The target is a carrier domain-containing protein from Chamaesiphon. The site on it is mostly helical, with hydrophobic side chains lying beside polar and acidic ones.

Target sequence: MRRGTLDIFETVRTILARNLEIDPEAIDLEFKFHNFIDRLADRRQRLSGSKDLLYYIEAANIYIDLSEAFELHFLADFTDNTCITVADLILLIKSKVDAAP

The starting design was an 83-residue minibinder: SFEKEKRFYMRALKLAKEYAEELFEEHEAGGNEEKAEEMAEHADYVQGVLDEFEETEDMEELEDVLIRNKDKIDEIIDNIAEN

Computed backbone of the complex, before any changes:
Amino acid sequence: MRRGTLDIFETVRTILARNLEIDPEAIDLEFKFHNFIDRLADRRQRLSGSKDLLYYIEAANIYIDLSEAFELHFLADFTDNTCITVADLILLIKSKVDAAP
Amino acid sequence: SFEKEKRFYMRALKLAKEYAEELFEEHEAGGNEEKAEEMAEHADYVQGVLDEFEETEDMEELEDVLIRNKDKIDEIIDNIAEN
Repeated sequence: MRRGTLDIFETVRTILARNLEIDPEAIDLEFKFHNFIDRLADRRQRLSGSKDLLYYIEAANIYIDLSEAFELHFLADFTDNTCITVADLILLIKSKVDAAP
Repeated sequence: SFEKEKRFYMRALKLAKEYAEELFEEHEAGGNEEKAEEMAEHADYVQGVLDEFEETEDMEELEDVLIRNKDKIDEIIDNIAEN
């Protein structure tokens, strides 16, 4: 196994906590990170009125940090529908890390 | 801060452009020239918006670029998400 699940979790937890501006200890495997992205997008929408665009911008910054941390490219997996919880995200990352040459 | 917000928006748009470019390659390889051209147009538009963001010097200019382009960017992102 090239990377352990615990190592992936700690990295994801750090990146999420930084981007969502919350205590990393609040983030467990059941954490539904897209709900917090929605809340941040709501706070920013006073100028645009387009929550979907602001949601994308918040989510994109998280995935860019993840891509840099794991030296992966998440472009095709960027959609909201495949990862509901932190556990889902860890499994996606582990799948890509294990498949990388 | 202005620098953090500018970086925040530009990073996300660079990702959108990269994805459009990847989809262009996929559609071109698959022989779907109409979809490939659509993705190239998306990438070109997003690059133009990135160029505008790059030239901004304060929050007011940054927000103006966002407001002027938000509807088209939102449409492009929805289209890209459909593949």

All structures and binding outcomes here were computed, not measured. Each mutant was made from the best design so far, which I'll call the working design, and compared with it. At the start, the binder's helix 1 lay along the target's Tyr56, Ile57, Ala60, Asn61 and Ile64 and reached Leu75, while helix 3 met the target's Leu47, Ser48, Leu53 and Tyr56.

Changing the binder's Arg11 to Ile, in helix 1, was predicted to destabilize the complex severely. The arginine had hydrogen-bonded to the target's Asn61, rested against Ile64 and formed a salt bridge with Asp65. The mutant could not be placed reliably on the target, but isoleucine can make neither polar interaction, which is a likely reason for the loss.

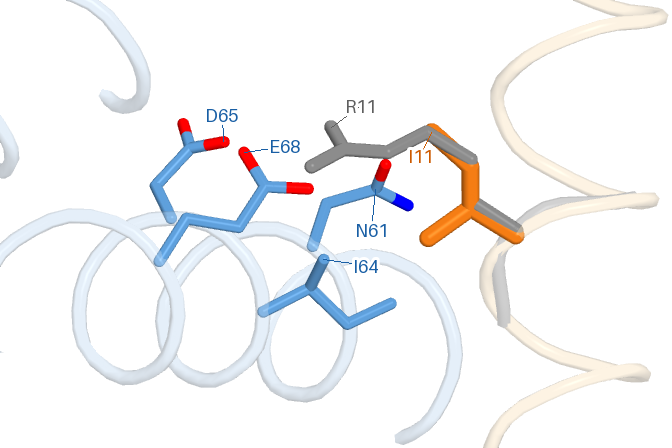
Arg11 to Ile, overlaid on the earlier design's pose, with the old side chain in gray, the new one in orange and the target's Asn61, Ile64, Asp65 and Glu68 in blue. Throughout, dashed lines are the polar contacts of just the one model drawn; the text counts only contacts that most of the models share.

By the model's reckoning, the Glu63 to Lys mutant, in helix 3, was a far weaker binder than the working design. The glutamate had leaned on the target's Leu47, and no trustworthy arrangement emerged with lysine. That contact hardly explains so large a drop, though reversing the charge may have upset the local electrostatics.

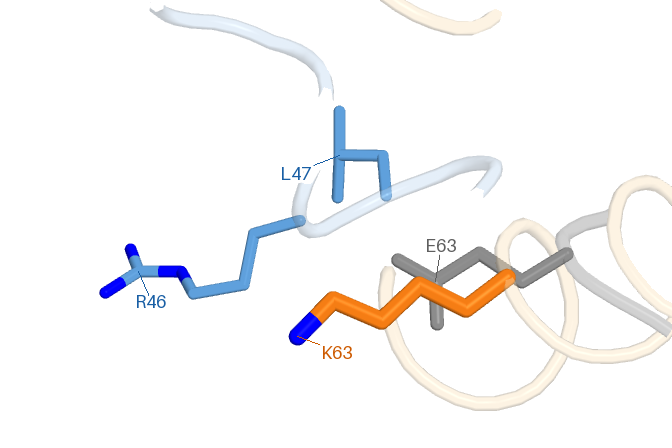
Glu63 to Lys, beside the target's Arg46 and Leu47.

With Arg11 changed to Asn, a great deal of predicted affinity was lost, and the binder's position became uncertain. Asparagine can form hydrogen bonds, but it is short and neutral. Polarity alone apparently could not replace a side chain that spanned the target's Asn61 and Ile64 and paired with Asp65.

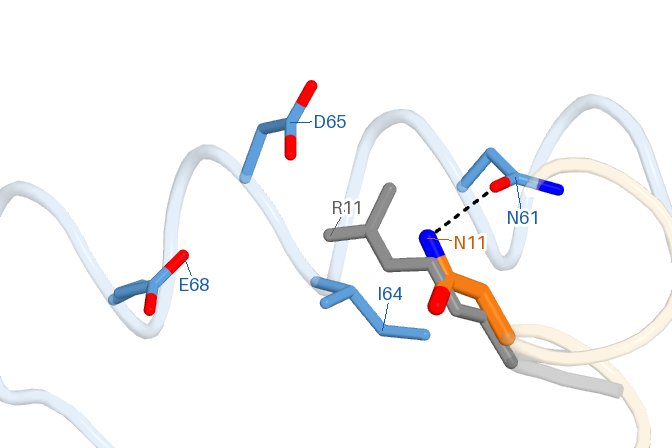
Arg11 to Asn, with the target's Asn61, Ile64, Asp65 and Glu68.

Leu15 to Ser, when placed in helix 1 of the working design, shifted modelled binding sharply for the worse. The leucine had sat in a hydrophobic patch formed by the target's Ala60, Ile64 and Leu75. There was no dependable structure of the mutant complex, but a small polar serine would probably leave that patch uncovered.

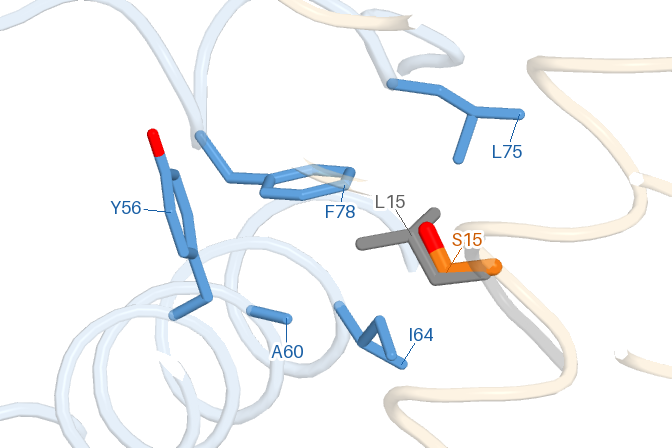
Leu15 to Ser, among target residues including Ala60, Ile64 and Leu75.

Tyr19 to Gln, farther along helix 1, made the design bind better in the prediction. Tyrosine had rested against the target's Leu75, and glutamine kept that contact while adding a hydrogen bond to the target's Tyr56. The new bond may have outweighed losses elsewhere: binder Phe8 left target Arg44, and binder Ala12 lost its backbone hydrogen bond to Tyr56. Gln19 was carried forward.

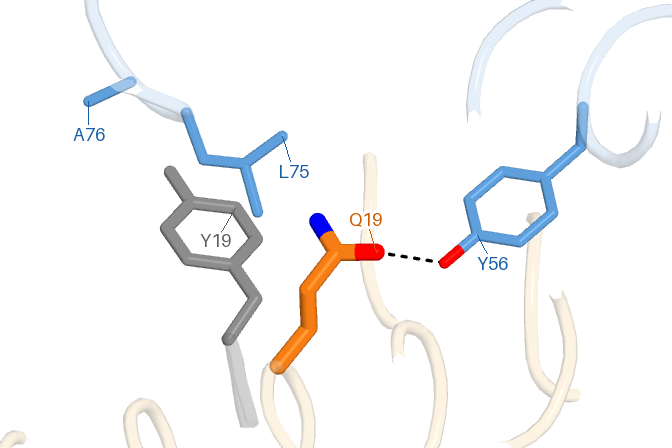
Tyr19 to Gln, near the target's Tyr56, Leu75 and Ala76.

Changing that Gln19 to Arg destabilized the predicted complex. Arginine lay against the target's Leu75 and Ala76 but gave up the hydrogen bond to Tyr56. The binder's Phe8 and Ala12 recovered their earlier contacts and its Leu66 reached target Leu47, yet these did not compensate, which suggests that the bond from position 19 mattered. Glutamine stayed.

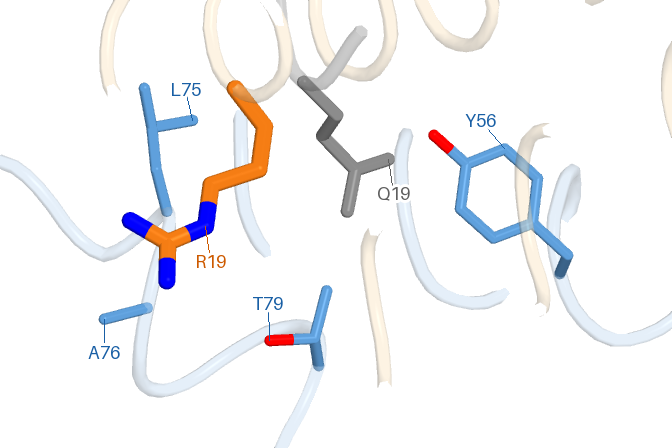
Gln19 to Arg, with the target's Tyr56, Leu75, Ala76 and Thr79.

The model judged the Lys70 to Ser mutant, in helix 3, a stronger binder than the working design. Lysine had been lying against the target's Ser48, whereas serine only grazed Ser48 and Leu53. The contacts don't explain the gain, though it may have helped to remove a long, charged side chain that is costly to confine at an interface. Ser70 joined the working design.

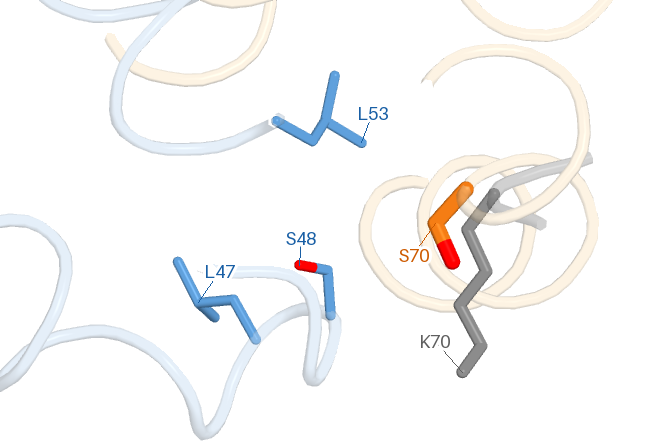
Lys70 to Ser, beside the target's Leu47, Ser48 and Leu53.

As a result of Ala16 to Leu, in helix 1, predicted affinity rose. Both residues touched the target's Tyr56 and hydrogen-bonded to it through the backbone, so the larger leucine plausibly just covered the aromatic ring better. The binder's Leu66 also moved from target Ser48 to Leu53, a more suitable hydrophobic partner. Leu16 was kept.

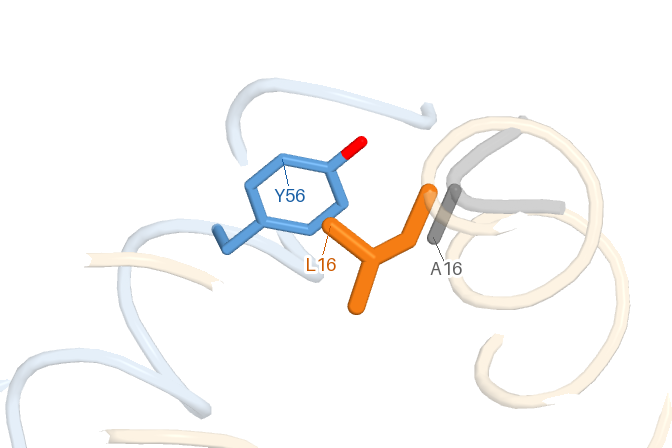
Ala16 to Leu, next to the target's Tyr56.

Putting Phe8 to Arg into helix 1 shifted computed binding favorably. Phenylalanine had lain across the target's Ile57, Glu58 and Asn61. Arginine let go of Ile57 but kept the contact and backbone hydrogen bond with Asn61, and it added a salt bridge to Glu58 and a hydrogen bond to the target's Asn19. This polar, acidic corner seemed to suit a positive charge better than an aromatic ring. Arg8 was carried forward.

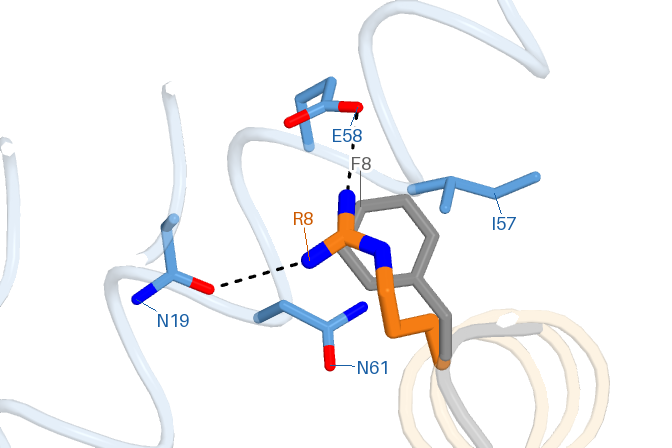
Phe8 to Arg, with the target's Asn19, Ile57, Glu58 and Asn61.

Leu15 to Phe made the design bind far worse in the model. Where leucine had touched the target's Ala60, Ile64 and Leu75, phenylalanine held only Ile64. Being hydrophobic was evidently not enough, and the bulky, flat ring probably could not settle into the same space.

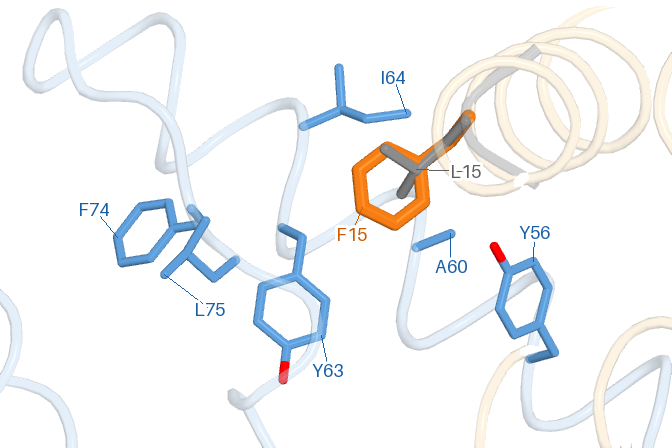
Leu15 to Phe, among target residues including Ala60, Tyr63, Ile64 and Leu75.

Swapping Leu15 to Ile was predicted to destabilize the complex, though less drastically. Isoleucine likewise kept only the target's Ile64, and binder Ala12 lost contact with target Tyr56. Isoleucine is the same size as leucine but branches closer to the backbone, so together with the serine and phenylalanine results, this points to a need for leucine's shape as well as its hydrophobicity.

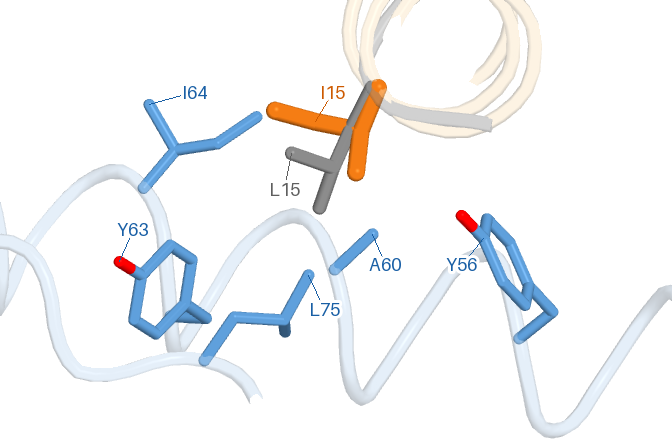
Leu15 to Ile, with target residues including Tyr56, Ala60, Ile64 and Leu75.

The Ser70 to Ala mutant was computed to be about as good a binder as the working design. Either residue only brushed the target's Ser50 and Leu53, so the hydroxyl appeared to contribute little. That fits the idea that the earlier gain came from removing lysine. Serine remained.

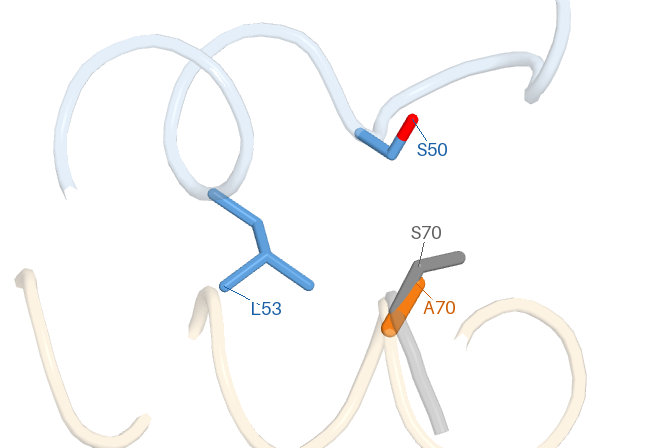
Ser70 to Ala, near the target's Ser50 and Leu53.

With Asp74 changed to Glu, in helix 3, predicted affinity was essentially neither gained nor lost. Aspartate had hydrogen-bonded to the target's Ser50 and the backbone of Leu53 while sitting against the like-charged Asp52. Glutamate kept the Ser50 bond and lay against that residue, lost the backbone bond, and was still beside Asp52. The differences may have cancelled, and Asp74 stayed.

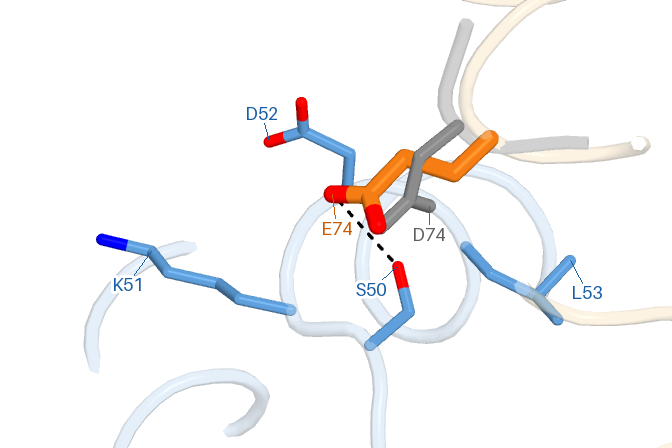
Asp74 to Glu, beside the target's Ser50, Lys51, Asp52 and Leu53.

Gln19 to Glu, placed in the working design, left modelled binding about where it was. Glutamate has nearly the same shape, and it preserved both the hydrogen bond to the target's Tyr56 and the contact with Leu75. Since tyrosine and arginine lacked that bond and fared worse, reaching Tyr56 seemed more important than being neutral. Gln19 was retained.

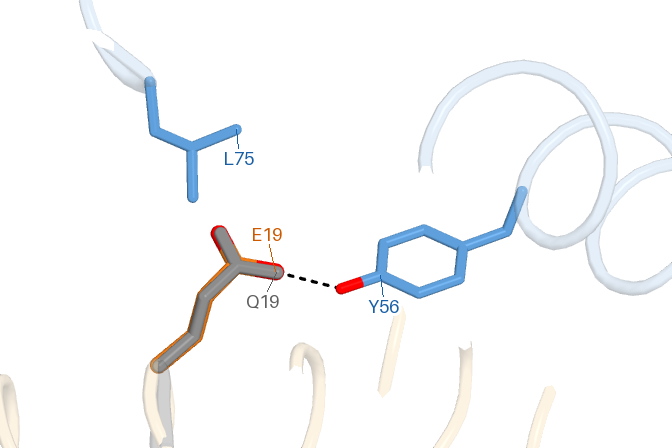
Gln19 to Glu, with the target's Tyr56 and Leu75.

Arg11 to Tyr was predicted to make the design bind much worse. The ring still met the target's Ile64, but the hydrogen bond to Asn61 and the salt bridge to Asp65 were gone, and binder Arg8 lost its bond to target Asn19. This suggests that arginine's charged tip supplied much of its value.

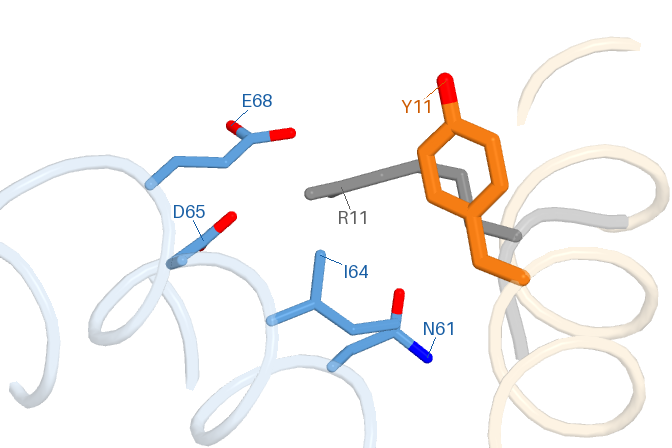
Arg11 to Tyr, near the target's Asn61, Ile64, Asp65 and Glu68.

Changing Ala12 to Met, in helix 1, destabilized the modelled complex. Alanine had nestled against the target's Tyr56 and Ile57, and methionine kept both while also reaching Ala60. Elsewhere, binder Leu16 lost its backbone hydrogen bond to target Tyr56, binder Ile77 came off target Leu53, and binder Asp74 was no longer close to the target's like-charged Asp52. The longer side chain may have wedged the surfaces apart, costing more than the extra contact and eased repulsion were worth. Ala12 stayed.

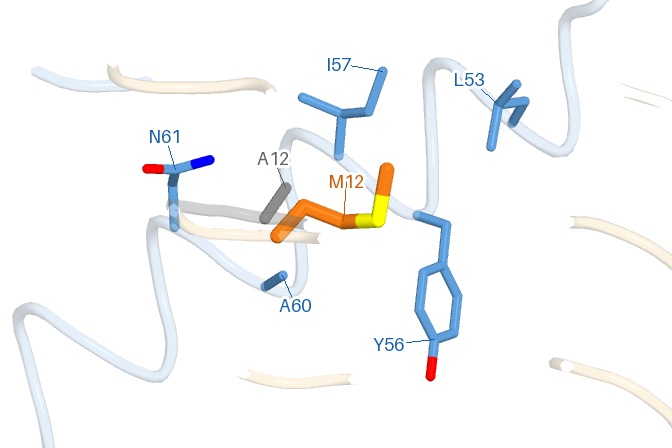
Ala12 to Met, with the target's Leu53, Tyr56, Ile57, Ala60 and Asn61.

By the model's reckoning, the Arg11 to Val mutant was a much weaker binder than the working design. Valine touched the target's Ala60 and Ile64 without arginine's polar links, and the binder shifted. Its Arg7 picked up target Ile64 and a salt bridge to Glu68, and its Arg8 gained a hydrogen bond to target Asn61. However, Arg8 lost target Asn19 and Glu58, and binder Lys4 lost a salt bridge to target Glu21. Arg11 may therefore have helped hold helix 1 in register.

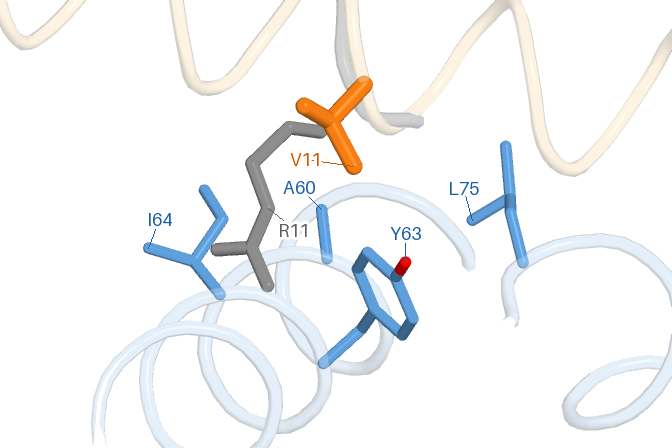
Arg11 to Val, with the earlier binder overlaid on the mutant's pose, near the target's Ala60, Tyr63, Ile64 and Leu75.

The best design overall carried Phe8 to Arg, Ala16 to Leu, Tyr19 to Gln and Lys70 to Ser. It was predicted to bind far better than the starting design, and its interface was modelled with confidence.

Final sequence: SFEKEKRRYMRALKLLKEQAEELFEEHEAGGNEEKAEEMAEHADYVQGVLDEFEETEDMEELEDVLIRNSDKIDEIIDNIAEN

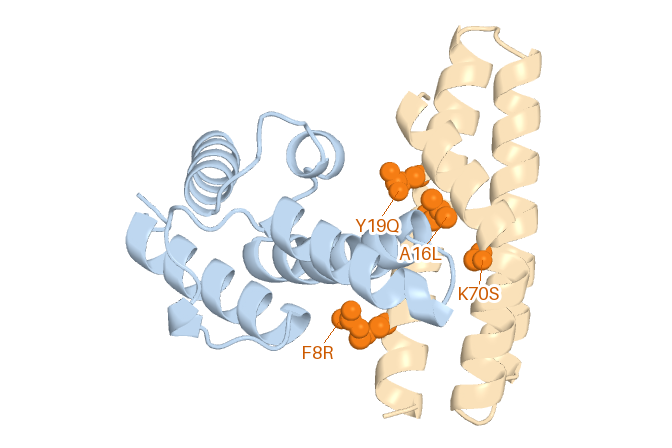
The whole final complex, with the target in pale blue, the binder in pale orange and the side chains that differ from the start as orange spheres.

Against this target, the predictions favored an interface carried by the binder's helix 1, above all by Arg11 and Leu15. Position 11 called for arginine, linking the target's Asn61, Ile64 and Asp65, and position 15 for leucine, fitted against the target's Ala60, Ile64 and Leu75. Arginine was also preferred at position 8, facing target Glu58 and Asn19. Around the target's Tyr56, the favored set was a small alanine at 12, a larger leucine at 16, and a hydrogen-bonding glutamine or glutamate at 19. In helix 3, position 70 did best with a small serine or alanine, and either acidic residue served at 74.

The predictions argued most strongly against an uncharged residue at binder position 11, a small polar or aromatic one at 15, and lysine in place of the binder's Glu63. They also disfavored isoleucine at 15, methionine's bulk at 12, phenylalanine at 8, tyrosine or arginine at 19, and lysine at 70.